# Designing a minibinder for a DUF1573 protein

The target is a DUF1573 domain-containing protein from Chitinophagaceae.

Target sequence: MKSYVFAISSLLVFSSCLNTTDKEKGLPATAGTTAIVADSTKFTSIEWIDSSKSLGSIDEGQVLKINYRFKNTGTKPLIIEKVQPGCGCTVADYPKEPIAPGQEAEIKAEFDSHGKGNNELTKKNITVYANTATHGYTLWFDVTVKKPQS

Starting minibinder: HHLKNFLKTLVNIQYRISKRTVAKILKKLKSEESKRTVLKLEDILDAYFGLLLLKIEKGASEERIEKTIKKIIEIKKAIQKVAKEDKKNNQ

Predicted starting complex, target first:
């Protein structure tokens, strides 16, 4: 069945834990009613300083480090939910904590060229998911891995 | 389609309740440091609610949705802890 239906219902725990003390003396009817969830007030924006990298030609066996810089240009904390590498690369690190408005950060990826020498230009991608209106950003790099001399 | 709308409705109800609860907590806090901490946590809470709704809209996996729900619960617990410590330290 849909286990996350139960999980969403468990969010009610917050209310009950708080309790009970007062029965809502102040009745400022308007203060809490302006929140429109899933609209732009809950999202922020990213400016990618680096979104595409050309690594040139390398000899097989090198491990290359690739960094993609970005900035939180919105007004809410930026949360990087998931960084999904395409075939042939790995994510070495990305910010796990929320990134404040105006702050910069980076996605760190690695490409292990061992066993990948084919003398051909290859293009790879990495997808980044965050609390932004654009769901899923694509980062790229290209590289030519030269075959070992035999 | 109908499940997606049902889930979004539940999340929106939970969000509205959460915002009201945080507002009540803020009114009771004595320490300015506690107020700043709770406001910061509320901003993070809002961001995770936004992620949750986005994931439901885009049909994310059950596992990813549950992970976001766990984060929301963690933040709610952190807010409660700040309120509890504020009350204890300023009684």
């Amino acid at each position: 069945m849909k286990s996350y239906v139960f999980a969403i219902s468990s969010l009610l725990v917050f209310s009950s834990c708080l309790n009970t003390t007062d029965k809502e003396k102040g009745l400022p009817a308007t203060a809490g009613t302006t929140a429109i969830v899933a609209d732009s007030t809950k999202f922020t924006s990213i400016e990618w300083i680096d979104s595409s990298k050309s690594l040139g030609s390398i000899d097989e066996g090198q491990v290359l480090k690739i960094n993609y810089r970005f900035k939180n240009t919105g007004t809410k904390p930026l949360i990087i939910e998931k960084v999904q590498p395409g075939c042939g690369c790995t994510v070495a690190d990305y910010p796990k904590e929320p990134i404040a408005p105006g702050q910069e950060a980076e996605i760190k990826a690695e490409f292990d060229s061992h066993g990948k020498g084919n003398n051909e230009l290859t293009k790879k991608n990495i997808t980044v998911y965050a609390n932004t209106a654009t769901h899923g950003y694509t980062l790229w790099f290209d590289v030519t891995v030269k075959k070992p001399q035999s | 389609h109908h499940l997606k709308n049902f889930l979004k409705t539940l999340v929106n109800i939970q969000y509205r309740i959460s915002k009201r609860t945080v507002a009540k907590i803020l009114k009771k806090l004595k320490s300015e440091e506690s107020k700043r901490t709770v406001l910061k946590l509320e901003d993070i809470l809002d961001a995770y609610f936004g992620l949750l709704l986005l994931k439901i809209e885009k049909g994310a996996s059950e596992e990813r949705i549950e992970k976001t729900i766990k984060k929301i619960i963690e933040i709610k617990k952190a807010i409660q802890k700040v309120a509890k410590e504020d009350k204890k330290n300023n009684q």

Every structure and binding effect here is computed rather than measured.

## Gly50 to Tyr

What happens when the binder's Gly50, in helix 2, becomes Tyr? The candidate far outperforms the start in silico and becomes the current lead. The glycine design has no reliable docked arrangement, whereas Tyr50 rests against target Ile36, Val37, Ala38, Ile79 and Glu81, hydrogen bonding to the last. A broad ring with a polar tip probably suits this greasy patch with its acidic edge.

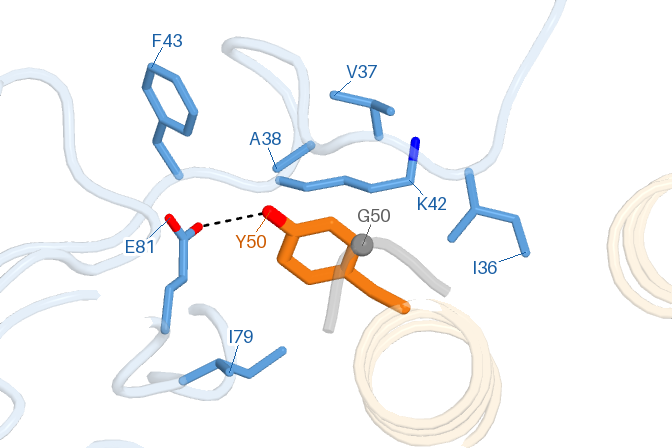
Gly50 to Tyr near target Ile36, Ile79 and Glu81, with the old side chain gray, the new orange and target residues blue. Each close-up shows one of several predicted models, with close polar atoms joined by dashes; the description keeps to bonds found in a majority of the models.

## Lys58 to Gln

How does Lys58 to Gln fare, further along helix 2? It is predicted to boost binding and joins the lead. Both residues hydrogen bond to the backbone of target Glu81, so that bond needs no positive charge, but the contacts leave the gain unexplained.

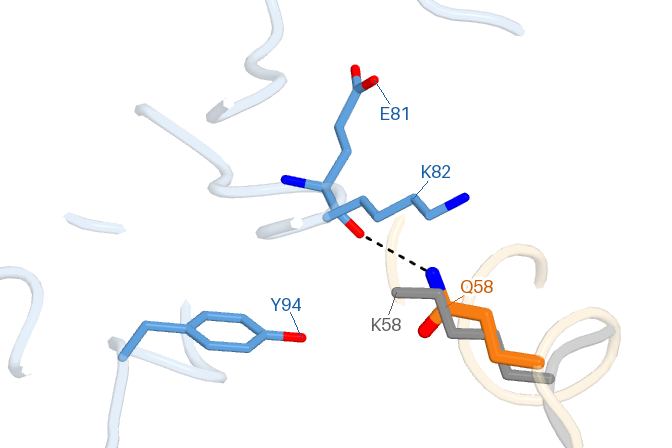
Lys58 to Gln beside target Glu81, Lys82 and Tyr94.

## Gln14 to His, Lys19 to Gln and Thr21 to Ile

What do these helix 1 substitutions achieve together? Predicted binding holds level, and none is kept. His14 retains glutamine's packing on target Leu11 and Leu12, adding hydrogen bonds to the Leu12 backbone and Ser15. Positions 19 and 21 end up without lasting contacts. Binder Asp46 gains a salt bridge to target Lys42, but binder Lys55 loses its bridge to target Glu97 and helix 2 sheds some packing, so gains and losses may cancel.

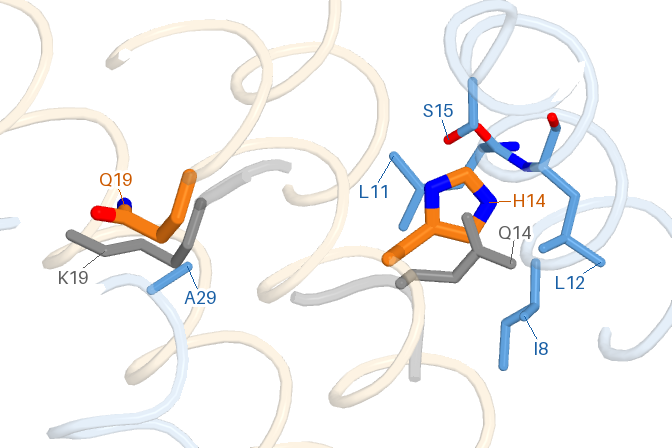
Gln14 to His and Lys19 to Gln, with target Leu11, Leu12 and Ser15.

## Leu39 to Glu

Does Leu39 to Glu in helix 2 matter? The candidate ties the lead in silico and is set aside. Neither side chain holds onto the target, which probably explains why swapping grease for charge is tolerated.

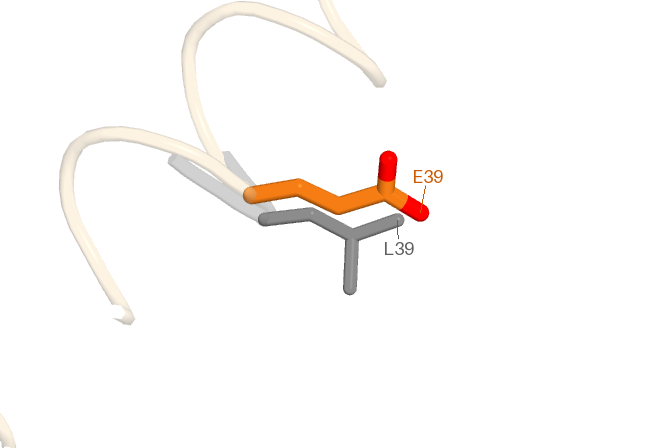
Leu39 to Glu, with no target residue close enough to draw.

## Gln14 to His, Thr21 to Ile and Lys55 to Gln

What if these helix 1 substitutions accompany Lys55 to Gln in helix 2? This candidate is predicted to bind more tightly, and all three enter the lead. His14 still packs on target Leu11 and Leu12 and now reaches Ile8, hydrogen bonding to its backbone. Where Thr21 only grazed target Ser15, Ile21 finds nonpolar partners in target Phe14 and Leu18. Gln55 gives up the salt bridge to target Glu97, which binder Lys67 takes over. Since the substitutions arrive together, none can claim the credit alone.

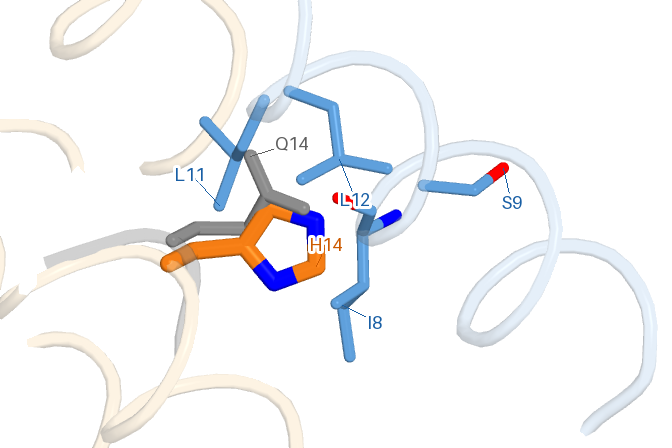
Gln14 to His beside target Ile8, Leu11 and Leu12.

## His14 to Glu

What does His14 to Glu do in helix 1? Predicted binding barely moves, so histidine stays. Glutamate lets go of target Ile8, but keeps the packing on Leu11 and Leu12 and hydrogen bonds to Ser15, perhaps an even trade.

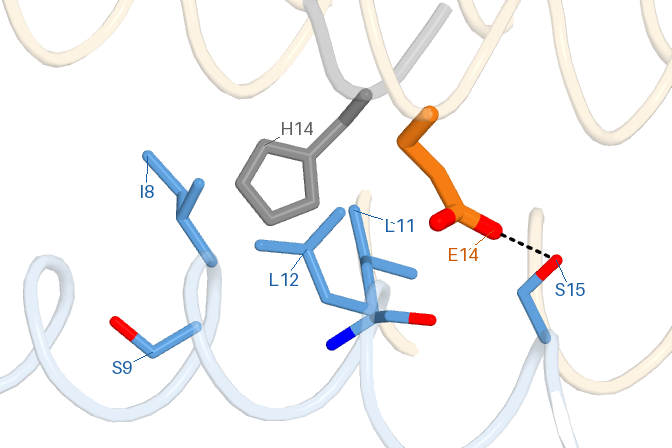
His14 to Glu near target Ile8, Leu11, Leu12 and Ser15.

## Asn12 to Gln

Does lengthening Asn12 to Gln in helix 1 make a difference? Little changes in silico, and the lead stands. Asparagine skims target Gly32, Thr33, Ala35 and Ile36, and glutamine only Ile36. Such glancing contacts probably contribute little.

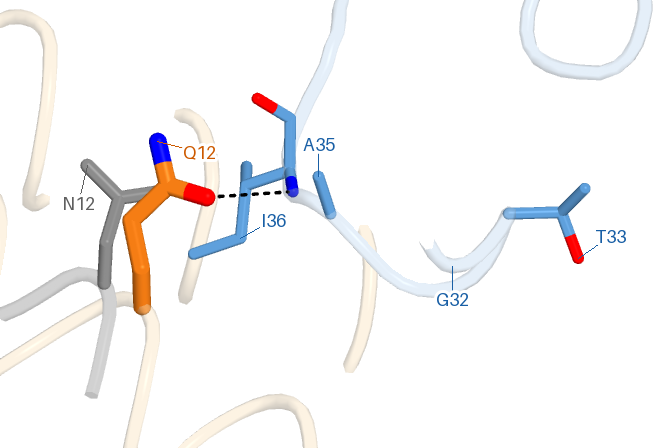
Asn12 to Gln near target Gly32, Thr33, Ala35 and Ile36.

## Leu3 to Phe

What about Leu3 to Phe, at the start of helix 1? Predicted binding is much the same, and leucine remains. The ring keeps leucine's contact with target Met1 and adds Val5, so extra nonpolar contact need not bring a gain.

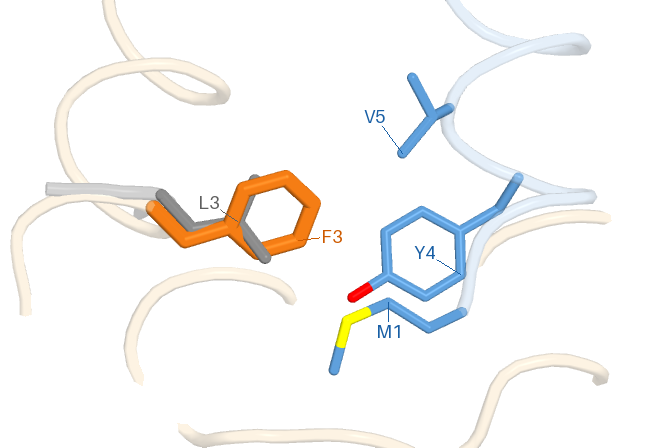
Leu3 to Phe beside target Met1, Tyr4 and Val5.

## Ile65 to Phe

How does helix 3 take Ile65 to Phe? The candidate matches the lead in silico and is passed over. Isoleucine lies against target Tyr4, while phenylalanine also covers Ala7 and Ile8. Binder Ile69 meanwhile loses target Ile8, so the ring may partly be taking over a neighbor's job.

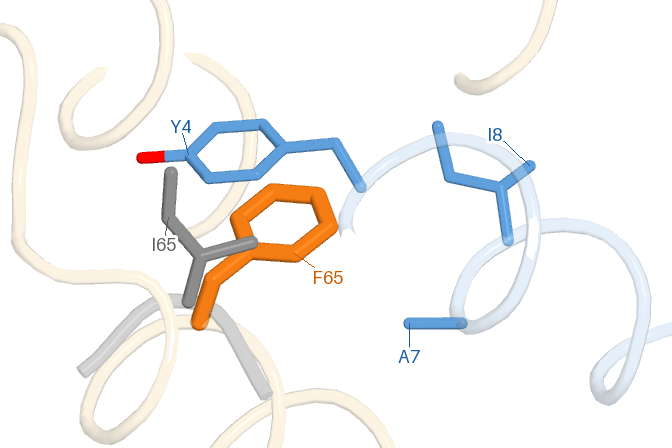
Ile65 to Phe beside target Tyr4, Ala7 and Ile8.

## Arg16 to Ala

What follows from trimming Arg16 to Ala in helix 1? Modelled binding is essentially unchanged, and the lead keeps arginine. That side chain merely brushes target Pro28 and alanine has no stable partner, so there seems little to lose.

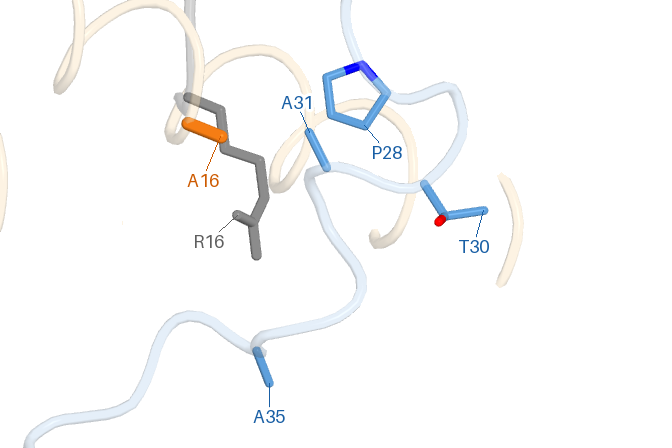
Arg16 to Ala near target Pro28, Thr30, Ala31 and Ala35.

## Gln80 to Leu

And Gln80 to Leu, in helix 3? It performs on a par with the lead in silico and is not adopted. Glutamine packs on target Phe14 and Ser15 and hydrogen bonds to the Ser15 backbone. Leucine keeps none of this, suggesting that these contacts are dispensable.

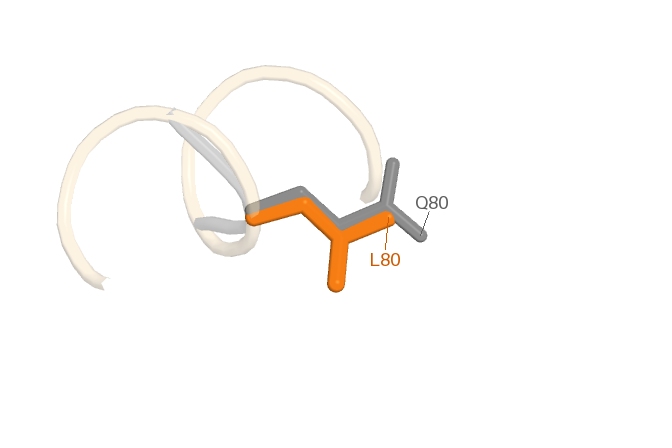
Gln80 to Leu, with the old binder laid onto the new pose and no target residue near enough to draw.

## Lys24 to Ile

Where does Lys24 to Ile in helix 1 leave the design? Predicted binding is similar, and lysine stays. Its salt bridge with target Asp22 gives way to a faint touch on target Leu27. Salt bridges often earn little because water competes for both charges, which may apply here.

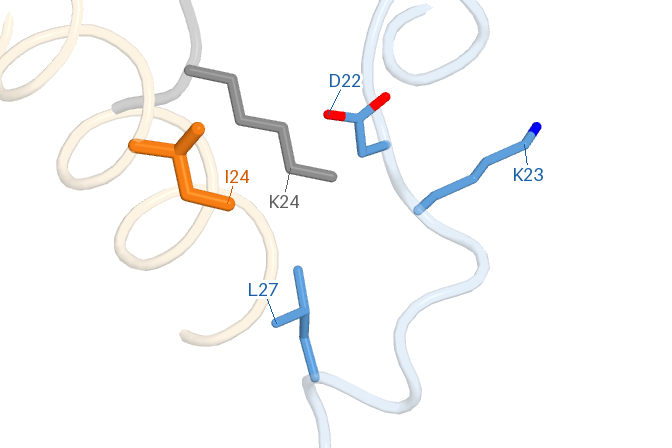
Lys24 to Ile near target Asp22, Lys23 and Leu27.

## His14 to Gln

What does returning His14 to Gln reveal? The candidate draws level in silico, leaving the lead as it is. Glutamine loses target Ile8, still packs on Leu11 and Leu12, and hydrogen bonds to the Leu12 backbone instead. Histidine therefore seems unnecessary for the earlier gain, which points toward Ile21, Gln55 or both.

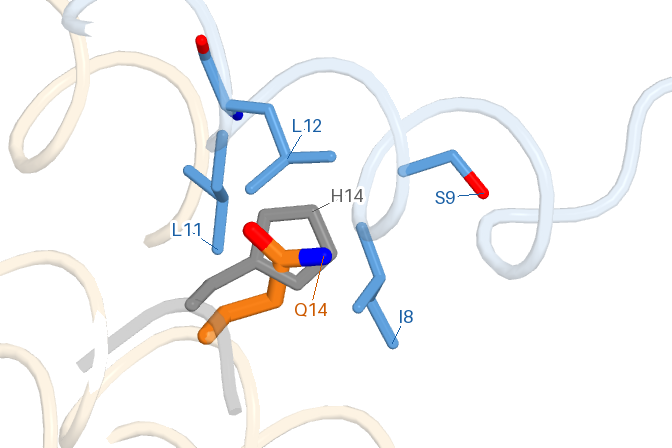
His14 to Gln beside target Ile8, Leu11 and Leu12.

## Tyr48 to His, Glu62 to Thr and Lys76 to Glu

How do these substitutions, the first in helix 2 and the others in helix 3, combine? They are predicted to diminish binding and are dropped. His48 keeps target Pro98 but lacks tyrosine's hydrogen bond to Glu97. Thr62 merely touches target Ser3, where glutamate hydrogen bonded to it and packed on Tyr4. Glu76 trades lysine's hydrogen bond to the target Leu11 backbone and its packing on Phe14 for contact with Leu18. The lost hydrogen bonds are a plausible cause, though no single substitution can be blamed.

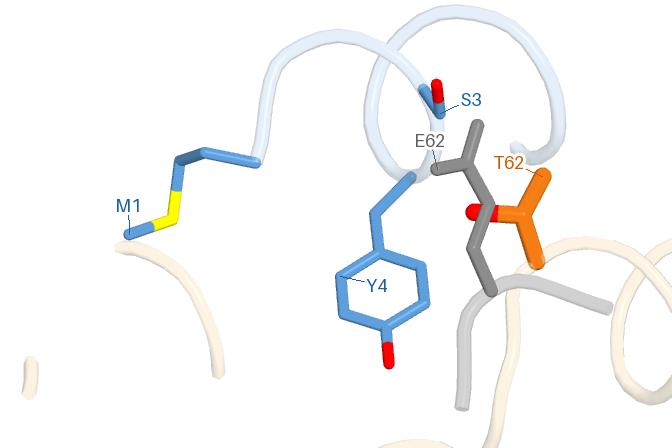
Glu62 to Thr beside target Met1, Ser3 and Tyr4.

## Arg20 to Asn, Leu54 to Tyr and Ile72 to Met

What comes of making these substitutions, one in each helix? The candidate is predicted to bind far more weakly and is discarded. In the lead, Arg20 grazes target Lys23 and Leu27, Leu54 leans on target Glu81, and Ile72 meets target Leu11. Afterward, no dependable binding pose emerges. A bulky Tyr54 might crowd the binder's Tyr50, one helical turn away, but the cause cannot be isolated.

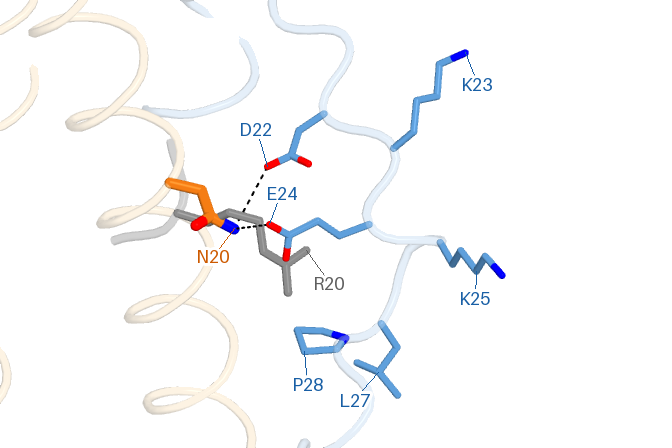
Arg20 to Asn near target Lys23, Leu27 and Pro28.

## Leu10 to Ile

Does Leu10 to Ile in helix 1 shift anything? The prediction hardly changes, and leucine is retained. Both isomers sit against target Ile8, which apparently accepts either nonpolar shape.

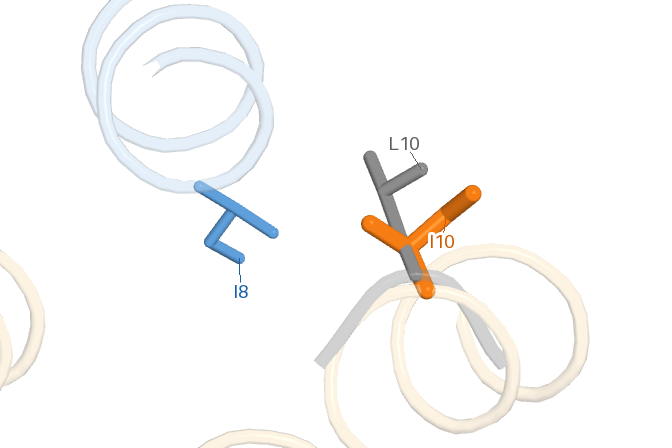
Leu10 to Ile beside target Ile8.

## Tyr50 to Asn

What is the effect of Tyr50 to Asn in helix 2? It underperforms by a wide margin in silico, so tyrosine stays. The ring's packing across target Ile36, Val37, Ala38 and Ile79 and its hydrogen bond to Glu81 give way to an uncertain pose. Asparagine can form hydrogen bonds, but like glycine it probably lacks the reach and nonpolar surface for this patch.

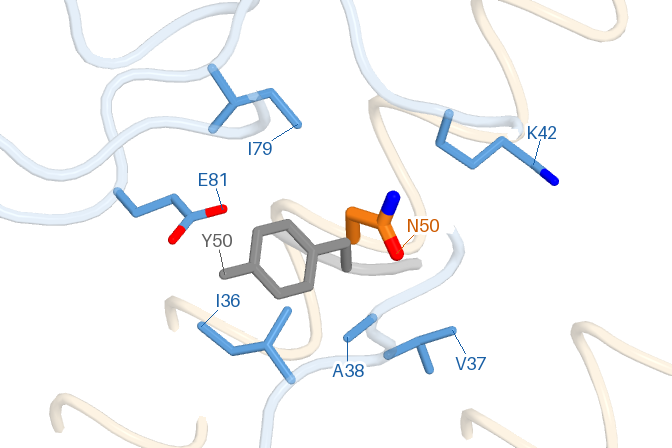
Tyr50 to Asn near target Ile36, Val37, Ala38, Ile79 and Glu81.

## The final design and what the target wants

Which design comes out ahead? The best carries Gln14 to His, Thr21 to Ile, Gly50 to Tyr, Lys55 to Gln and Lys58 to Gln. It far outperforms the start in silico, with a confidently modelled interface.

Final sequence: HHLKNFLKTLVNIHYRISKRIVAKILKKLKSEESKRTVLKLEDILDAYFYLLLLQIEQGASEERIEKTIKKIIEIKKAIQKVAKEDKKNNQ

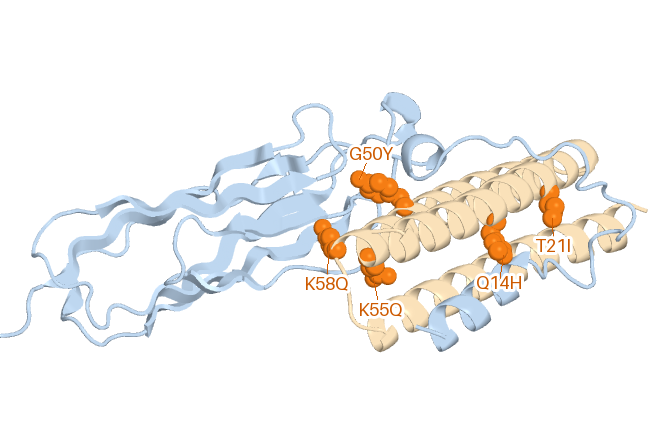
The whole final complex, with the target pale blue, the binder pale orange and the substituted side chains as orange spheres.

Above all, the predictions favor tyrosine at binder position 50, covering the target patch around Ile36 and Ile79 and hydrogen bonding to Glu81. Nearby, at binder position 58, they prefer glutamine to lysine. Binder Ile21, against target Phe14 and Leu18, and a neutral Gln55 are favored as part of a group.

Nonpolar binder residues, including Leu7, Leu10, Ile65, Ile69 and Ile72, line the target's helix from Tyr4 to Leu11, though larger rings at binder positions 3 and 65 bring no predicted gain. Binder position 14 accepts histidine, glutamine or glutamate, while positions 12, 16, 24, 39 and 80 tolerate the substitutions tried.

The predictions argue against glycine or asparagine at binder position 50. They also discourage replacing the binder's hydrogen-bonding Tyr48, Glu62 and Lys76 together, or combining Asn20, Tyr54 and Met72, although the individual effects within those groups remain unknown.